# Side-chain changes in a minibinder against an Arc-like domain protein

The target is a bacterial protein containing an Arc-like DNA binding domain. The site is mostly helical and mixes aromatic and aliphatic side chains with charged ones and a short stretch of loop.

Target sequence: MENSNTLMNRVTIRVPFSILEIIDRILSHRLGDGEANATRSSIALELLKLGARIEKKKLDNIETGGNPFDNRLEEQLSFIANSIIRTSLQVERFSSVFFELNKVSPDLFNRIVGEVKLSEKEKMLLKRLFIDTD

Starting minibinder, 71 residues: DLIEIFITYLNFAKNLYDPDPEVKEKTHKDLKKAKKALKKSPNFHSEQFQIVLEALENAIETIEEAMKIIN

Binder helix 1 lies against the target's Phe94, Phe98 and Val116, while helix 3 runs from the target's Leu101 past Arg93 to Phe79. Every structure and outcome here is a computed prediction, not a laboratory measurement. Each step modifies the running best, initially the starting design, and is compared with it.

## Step 1: I51D

Ile51, in binder helix 3, rests against the target's Arg93 and Val97. The calculations indicate that I51D strongly disfavors complex formation. No reliable pose emerges, but a likely cause is that aspartate removes the nonpolar cover from Val97, a loss that any attraction to Arg93 fails to repay.

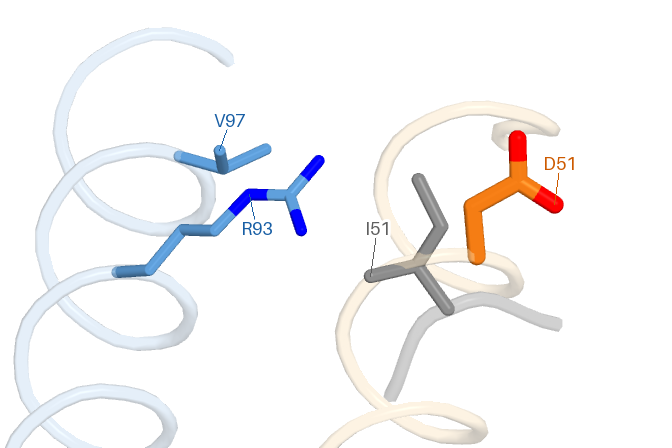
I51D beside target Arg93 and Val97, with the old side chain gray, the new one orange and target residues blue. Only one of the repeated predictions is pictured each time, with dashes for its possible hydrogen bonds; the discussion ignores those that don't recur across predictions.

## Step 2: I7A/Q48Y/E61D

In the binder, Ile7 touches target Glu115, Gln48 lies against Val97 and Leu101, and Glu61 grazes Arg86. The predicted effect of the three changes is unfavorable for binding. The variant's placement is uncertain. Alanine may give up contact surface and tyrosine may fit awkwardly, but this step cannot separate them.

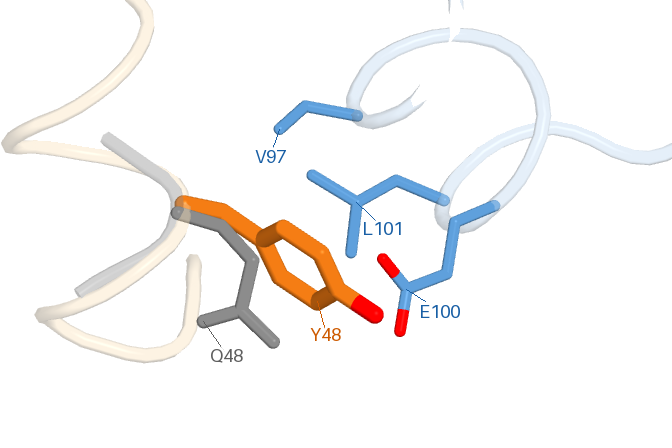
Q48Y laid onto the earlier design's pose, near target Val97, Glu100 and Leu101.

## Step 3: I7V/L10P/N11H

These changes sit in binder helix 1, where Ile7 meets target Glu115 and both Leu10 and Asn11 meet Val116. One would expect this variant to bind much more weakly than the running best. There is no dependable structure to inspect. Proline is the natural suspect, since it lacks the backbone NH that a helix uses for hydrogen bonding, though it is not tested alone.

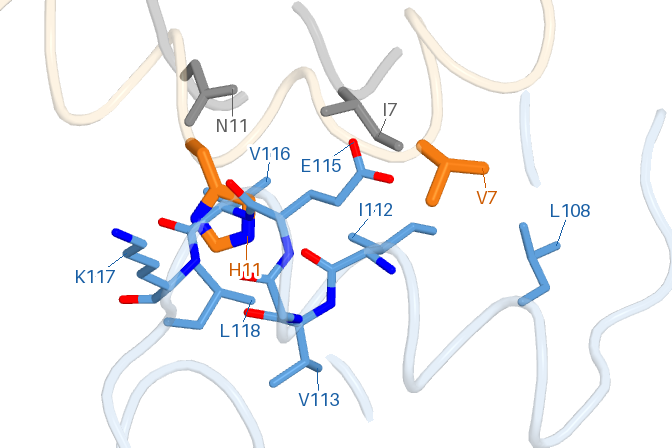
I7V and N11H laid onto the earlier design's pose, near target Ile112, Glu115 and Val116.

## Step 4: E65I

Glu65, late in binder helix 3, leans on target Phe79. With E65I, the complex is predicted to form about as readily, so the change is not kept. Isoleucine still touches Phe79. Elsewhere, binder Glu61 gains a salt bridge to Arg86, while binder Ala55 loses contact with Phe94. Extra hydrophobicity seems to buy little here.

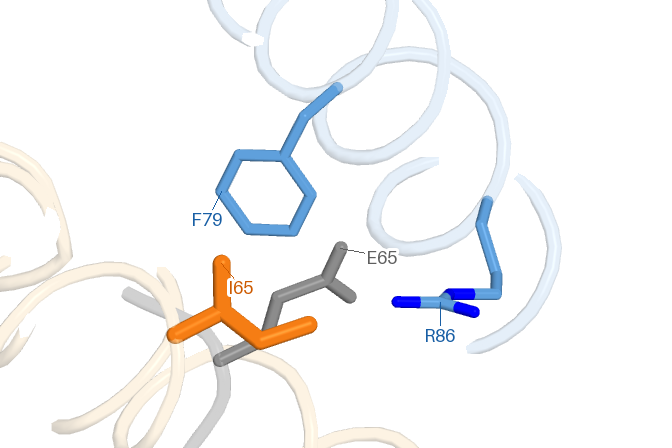
E65I with target Phe79 and Arg86.

## Step 5: A66S

The binder's next residue, Ala66, also touches target Phe79. If A66S is introduced, the computed verdict is essentially no change. Serine keeps the contact, probably because it is nearly as small as alanine. Binder Phe6 loses its contact with target Phe99 at no evident cost, and Ala66 stays.

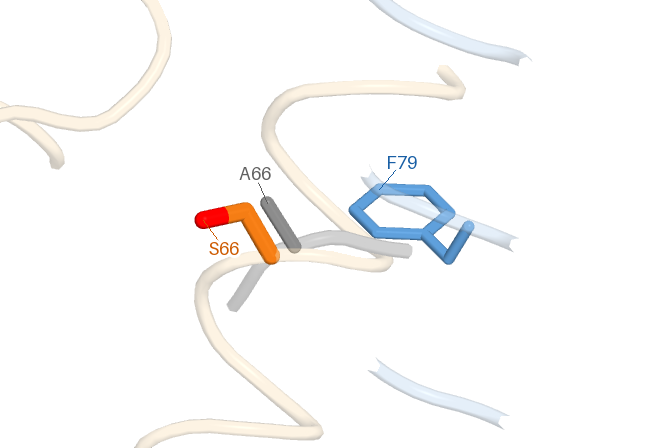
A66S next to target Phe79.

## Step 6: I69Y

Ile69, near the binder's C terminus, contacts target Gln76. The calculations indicate that I69Y is roughly neutral toward complex formation. The ring reaches Phe79 as well as Gln76, while binder Lys14 stops resting against target Val116. Touching more of the target is not automatically a gain, and the running best is unchanged.

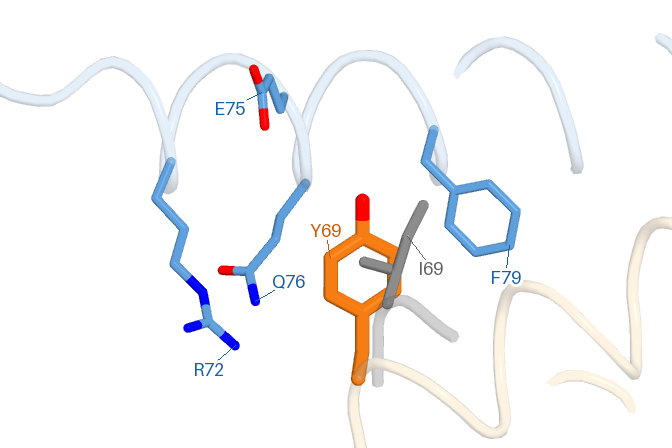
I69Y among target Arg72, Glu75, Gln76 and Phe79.

## Step 7: L2E/V52S/E61D

Binder Leu2 sits against the target's Phe98 and Leu101, Val52 sits against Phe94, and Glu61 only brushes Arg86. The predicted effect is highly unfavorable for binding. No trustworthy pose results. Two of the changes put polar groups against a nonpolar surface, where they would shed water without finding good partners. That is a plausible cause, though the blame cannot be divided.

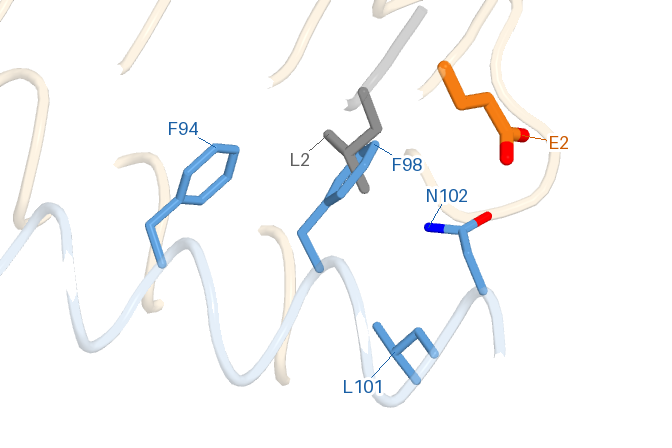
L2E near target Phe94, Phe98, Leu101 and Asn102.

## Step 8: A55R

Ala55, in binder helix 3, is tucked against target Gln90 and Phe94. One would expect the A55R variant to bind more weakly than the running best. Its contacts cannot be read with confidence, but a long, charged side chain is probably hard to accommodate in this partly aromatic spot.

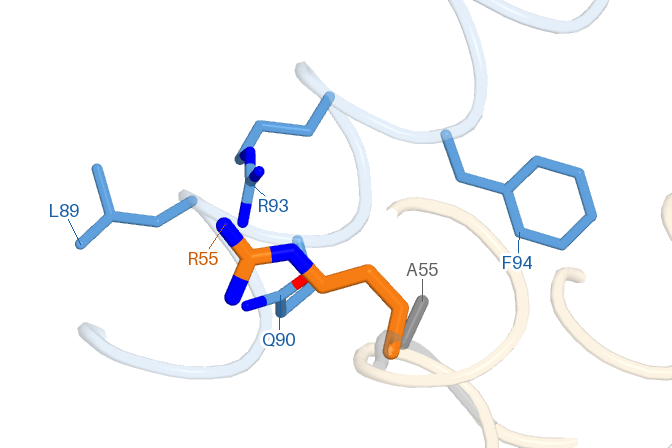
A55R laid onto the earlier design's pose, near target Gln90, Arg93 and Phe94.

## Step 9: Q48Y

Binder Gln48, which lies against target Val97 and Leu101, now changes alone. With Q48Y, the complex is predicted to form less readily. The pose is unresolved, so poor accommodation of the rigid ring is only a guess. This change could account for the result of step 2, although that does not show I7A or E61D to be harmless.

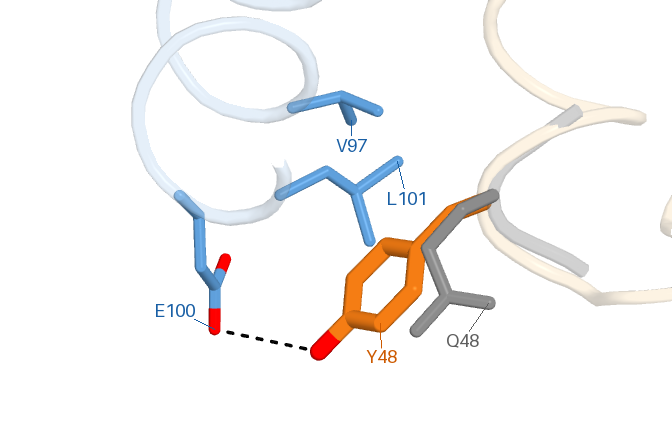
Q48Y with target Val97, Glu100 and Leu101.

## Step 10: A13E

Ala13, in binder helix 1, makes only glancing contact with target Thr87 and Val91. If A13E is introduced, the computed verdict for binding is impairment. The binder has no well-defined placement. Glutamate presumably brings bulk and an unpaired charge up against Val91, so a lightly touching position is not necessarily free to vary.

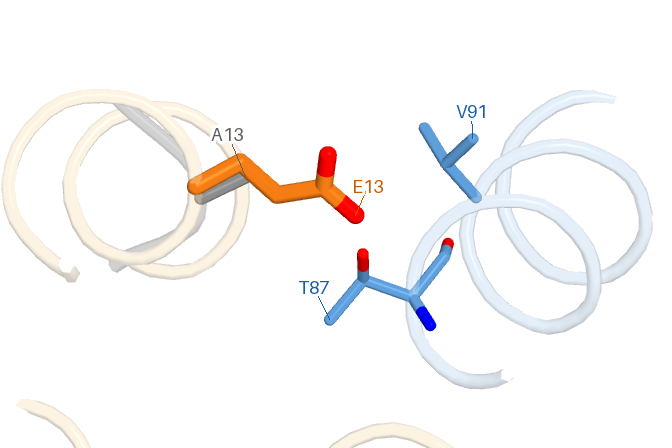
A13E facing target Thr87 and Val91.

## Step 11: K14Y

Binder Lys14 hydrogen bonds to the backbone of target Val116 and Lys117 and also rests against Val116. The calculations indicate that K14Y strongly disfavors complex formation. No convincing pose is available. Backbone carbonyls where a helix gives way to a loop are good partners for a flexible, positive side chain, and tyrosine probably cannot serve them in the same way.

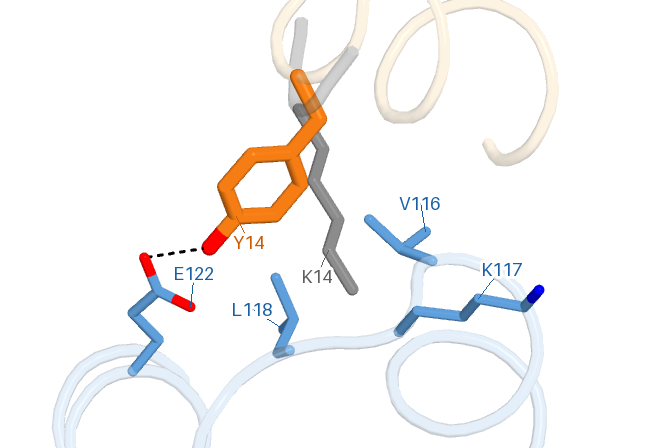
K14Y near target Val116, Lys117, Leu118 and Glu122.

## Step 12: N11R

Asn11, in binder helix 1, touches target Val116. The predicted effect of N11R is favorable for binding, and the variant replaces the starting design as the running best.

Arg11 keeps the Val116 contact and adds a hydrogen bond to the backbone of target Glu115. Binder Lys14 also shifts, giving up its hydrogen bond and packing with Val116 and forming a salt bridge with target Glu122. A long, positive donor appears to suit this acidic part of the site, and the gain may come from either side chain.

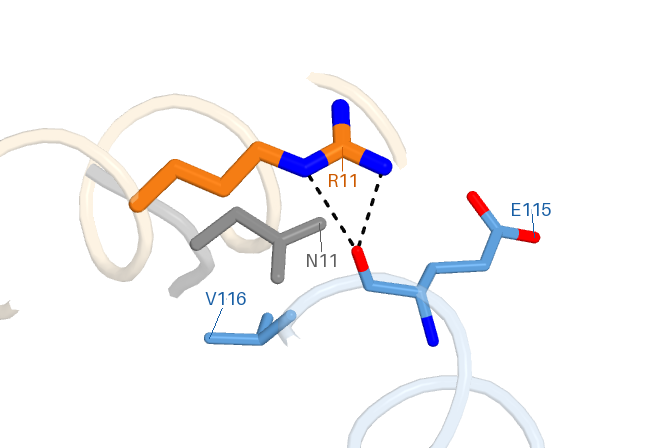
N11R beside target Glu115 and Val116.

## Step 13: F6Y

Phe6, in binder helix 1, is surrounded by the target's Phe94, Ser95, Phe98, Phe99 and Ile112. With F6Y, the complex is predicted to form far more readily, and the change is carried forward with N11R.

Tyr6 retains all of those contacts and adds a hydrogen bond to Ser95. Burying a hydroxyl usually costs energy unless a partner is waiting. Here the serine seems to provide one, so the ring can fill the same hydrophobic pocket while satisfying a polar group within it.

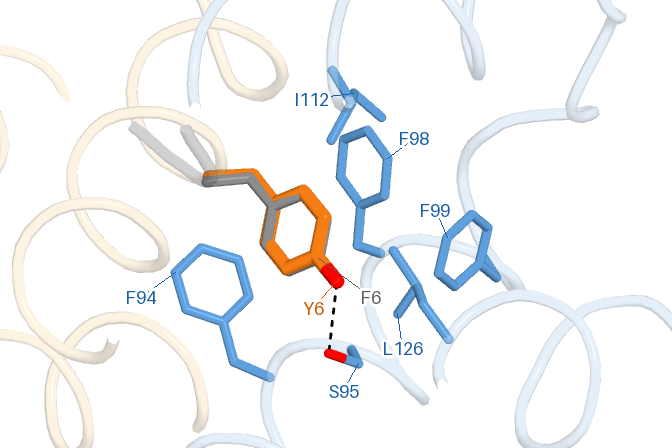
F6Y among target Phe94, Ser95, Phe98, Phe99 and Ile112.

## Step 14: K14N

Binder Lys14 now lies along target Lys117, hydrogen bonds to its backbone and pairs with Glu122. One would expect the K14N variant to bind much more weakly than the running best.

Asn14 instead touches Val116 and bonds to its backbone, and the salt bridge is gone. A distant backbone hydrogen bond from binder Ile69 to target Gln76 also disappears. Together with K14Y, this suggests that the position needs lysine's charge and reach, and that a hydrogen bond alone is not enough.

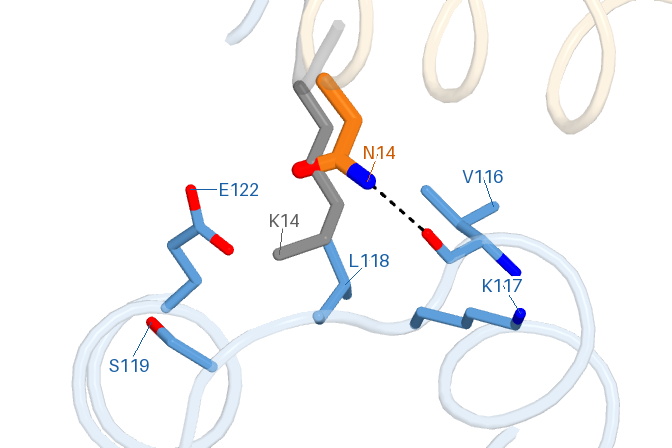
K14N with target Val116, Lys117 and Glu122.

## Step 15: I3M/I7R/Y17R

Binder Ile3 contacts target Phe98 and Leu108, and Ile7 contacts Ile112, Glu115 and Val116. Tyr17, in a binder loop, lies against Phe79 and Ile80 and hydrogen bonds to Ser83. If all three changes are introduced, the computed verdict is severe impairment. The pose cannot be trusted, but two arginines on largely nonpolar patches are a likely burden. The share of each change is unknown.

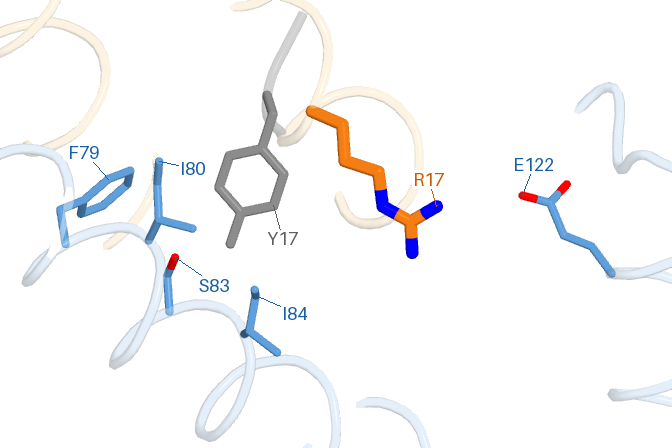
Y17R laid onto the earlier design's pose, near target Phe79, Ile80, Ser83 and Ile84.

## Step 16: Y9E

Tyr9, in binder helix 1, spans target Gln90, Val91 and Phe94. The calculations indicate that Y9E strongly disfavors complex formation. Glu9 touches only Phe94, and binder Ile7 loses contact with target Ile112. The broad ring probably covers this stretch of helix in a way that a smaller, charged side chain cannot.

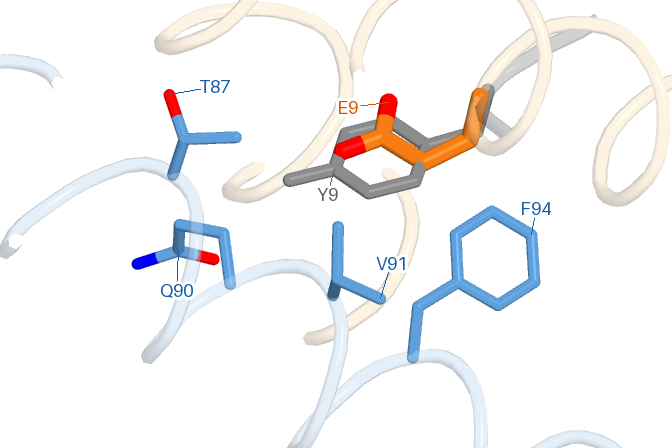
Y9E opposite target Thr87, Gln90, Val91 and Phe94.

## Step 17: Y17F/A55V/I70L

Binder Tyr17 touches target Phe79 and Ile80 and bonds to Ser83. In binder helix 3, Ala55 meets Gln90 and Phe94, and Ile70 meets Phe79. The predicted effect is favorable for binding, so all three changes join the running best.

Phe17 gives up the hydrogen bond and the Phe79 contact, settling against Ile80, Ser83 and Ile84. Val55 keeps alanine's partners, and Leu70 reaches Gln76 and Ile80 as well as Phe79. Better nonpolar packing is a reasonable explanation, but no single change can take the credit. Compared with A55R, the result suggests that position 55 tolerates modest, uncharged growth.

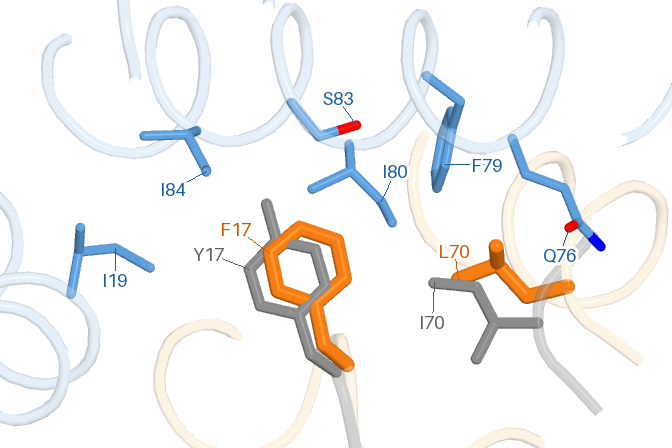
Y17F and I70L with target Gln76, Phe79, Ile80, Ser83 and Ile84.

## Step 18: E4L

Binder Glu4 forms a salt bridge with target Arg111 but also sits near the negative charge of Glu115. One would expect the E4L variant to bind about as tightly as the running best, so Glu4 stays. Leu4 only skims Arg111, and binder Arg11 loses its packing against Glu115. Removing an attraction and a repulsion together may roughly cancel.

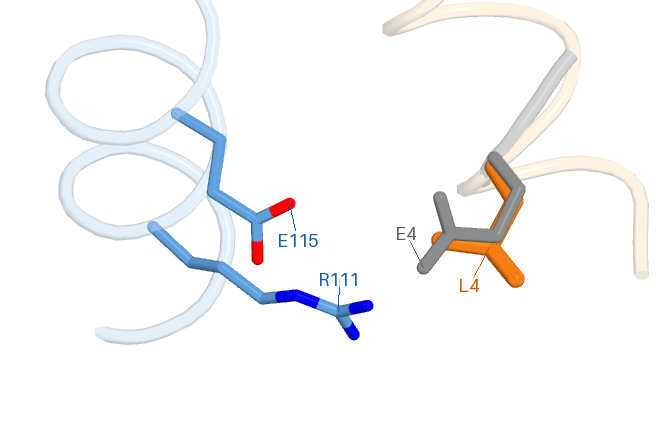
E4L near target Arg111 and Glu115.

## The overall best design

The best design is the variant from step 17, which carries F6Y/N11R/Y17F/A55V/I70L. It is predicted to bind far better than the starting design, and its interface is modelled with confidence.

Final sequence: DLIEIYITYLRFAKNLFDPDPEVKEKTHKDLKKAKKALKKSPNFHSEQFQIVLEVLENAIETIEEAMKILN

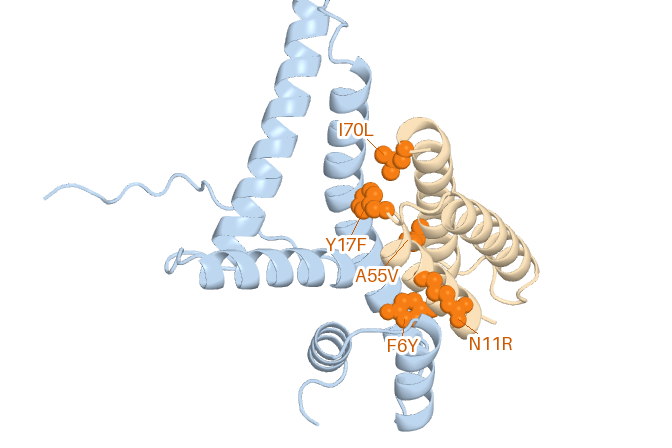
The final complex, with the target pale blue, the binder pale orange and the side chains that differ from the start as orange spheres.

## What this target wants from a binder

The predictions favor a hydrophobic center built around the target's Phe94 and Phe98. Binder position 6 does best with tyrosine, which fills the pocket and bonds to target Ser95, and position 9 favors its aromatic ring over an acid. The binder's Leu2, Ile3, Ile5, Ile7, Leu10, Phe49, Ile51 and Val52 supply the surrounding nonpolar surface, although only Ile51 is tested alone. Position 55 suits a small nonpolar residue.

Near the target's Glu115 and Glu122, the predictions favor long, positive side chains: in the final model, binder Arg11 pairs with the first and Lys14 with the second. Around target Phe79, Ile80 and Ile84, binder Phe17 and Leu70 are favored as a set with Val55. The changes tried at binder positions 4, 65, 66 and 69 make little computed difference.

The predictions argue against acidic residues at binder positions 9, 13 and 51, arginine at 55, tyrosine at 48, and neutral replacements for Lys14. With less certainty, because those changes come in groups, they also disfavor proline within helix 1 and polar or charged residues at positions 2, 7, 17 and 52.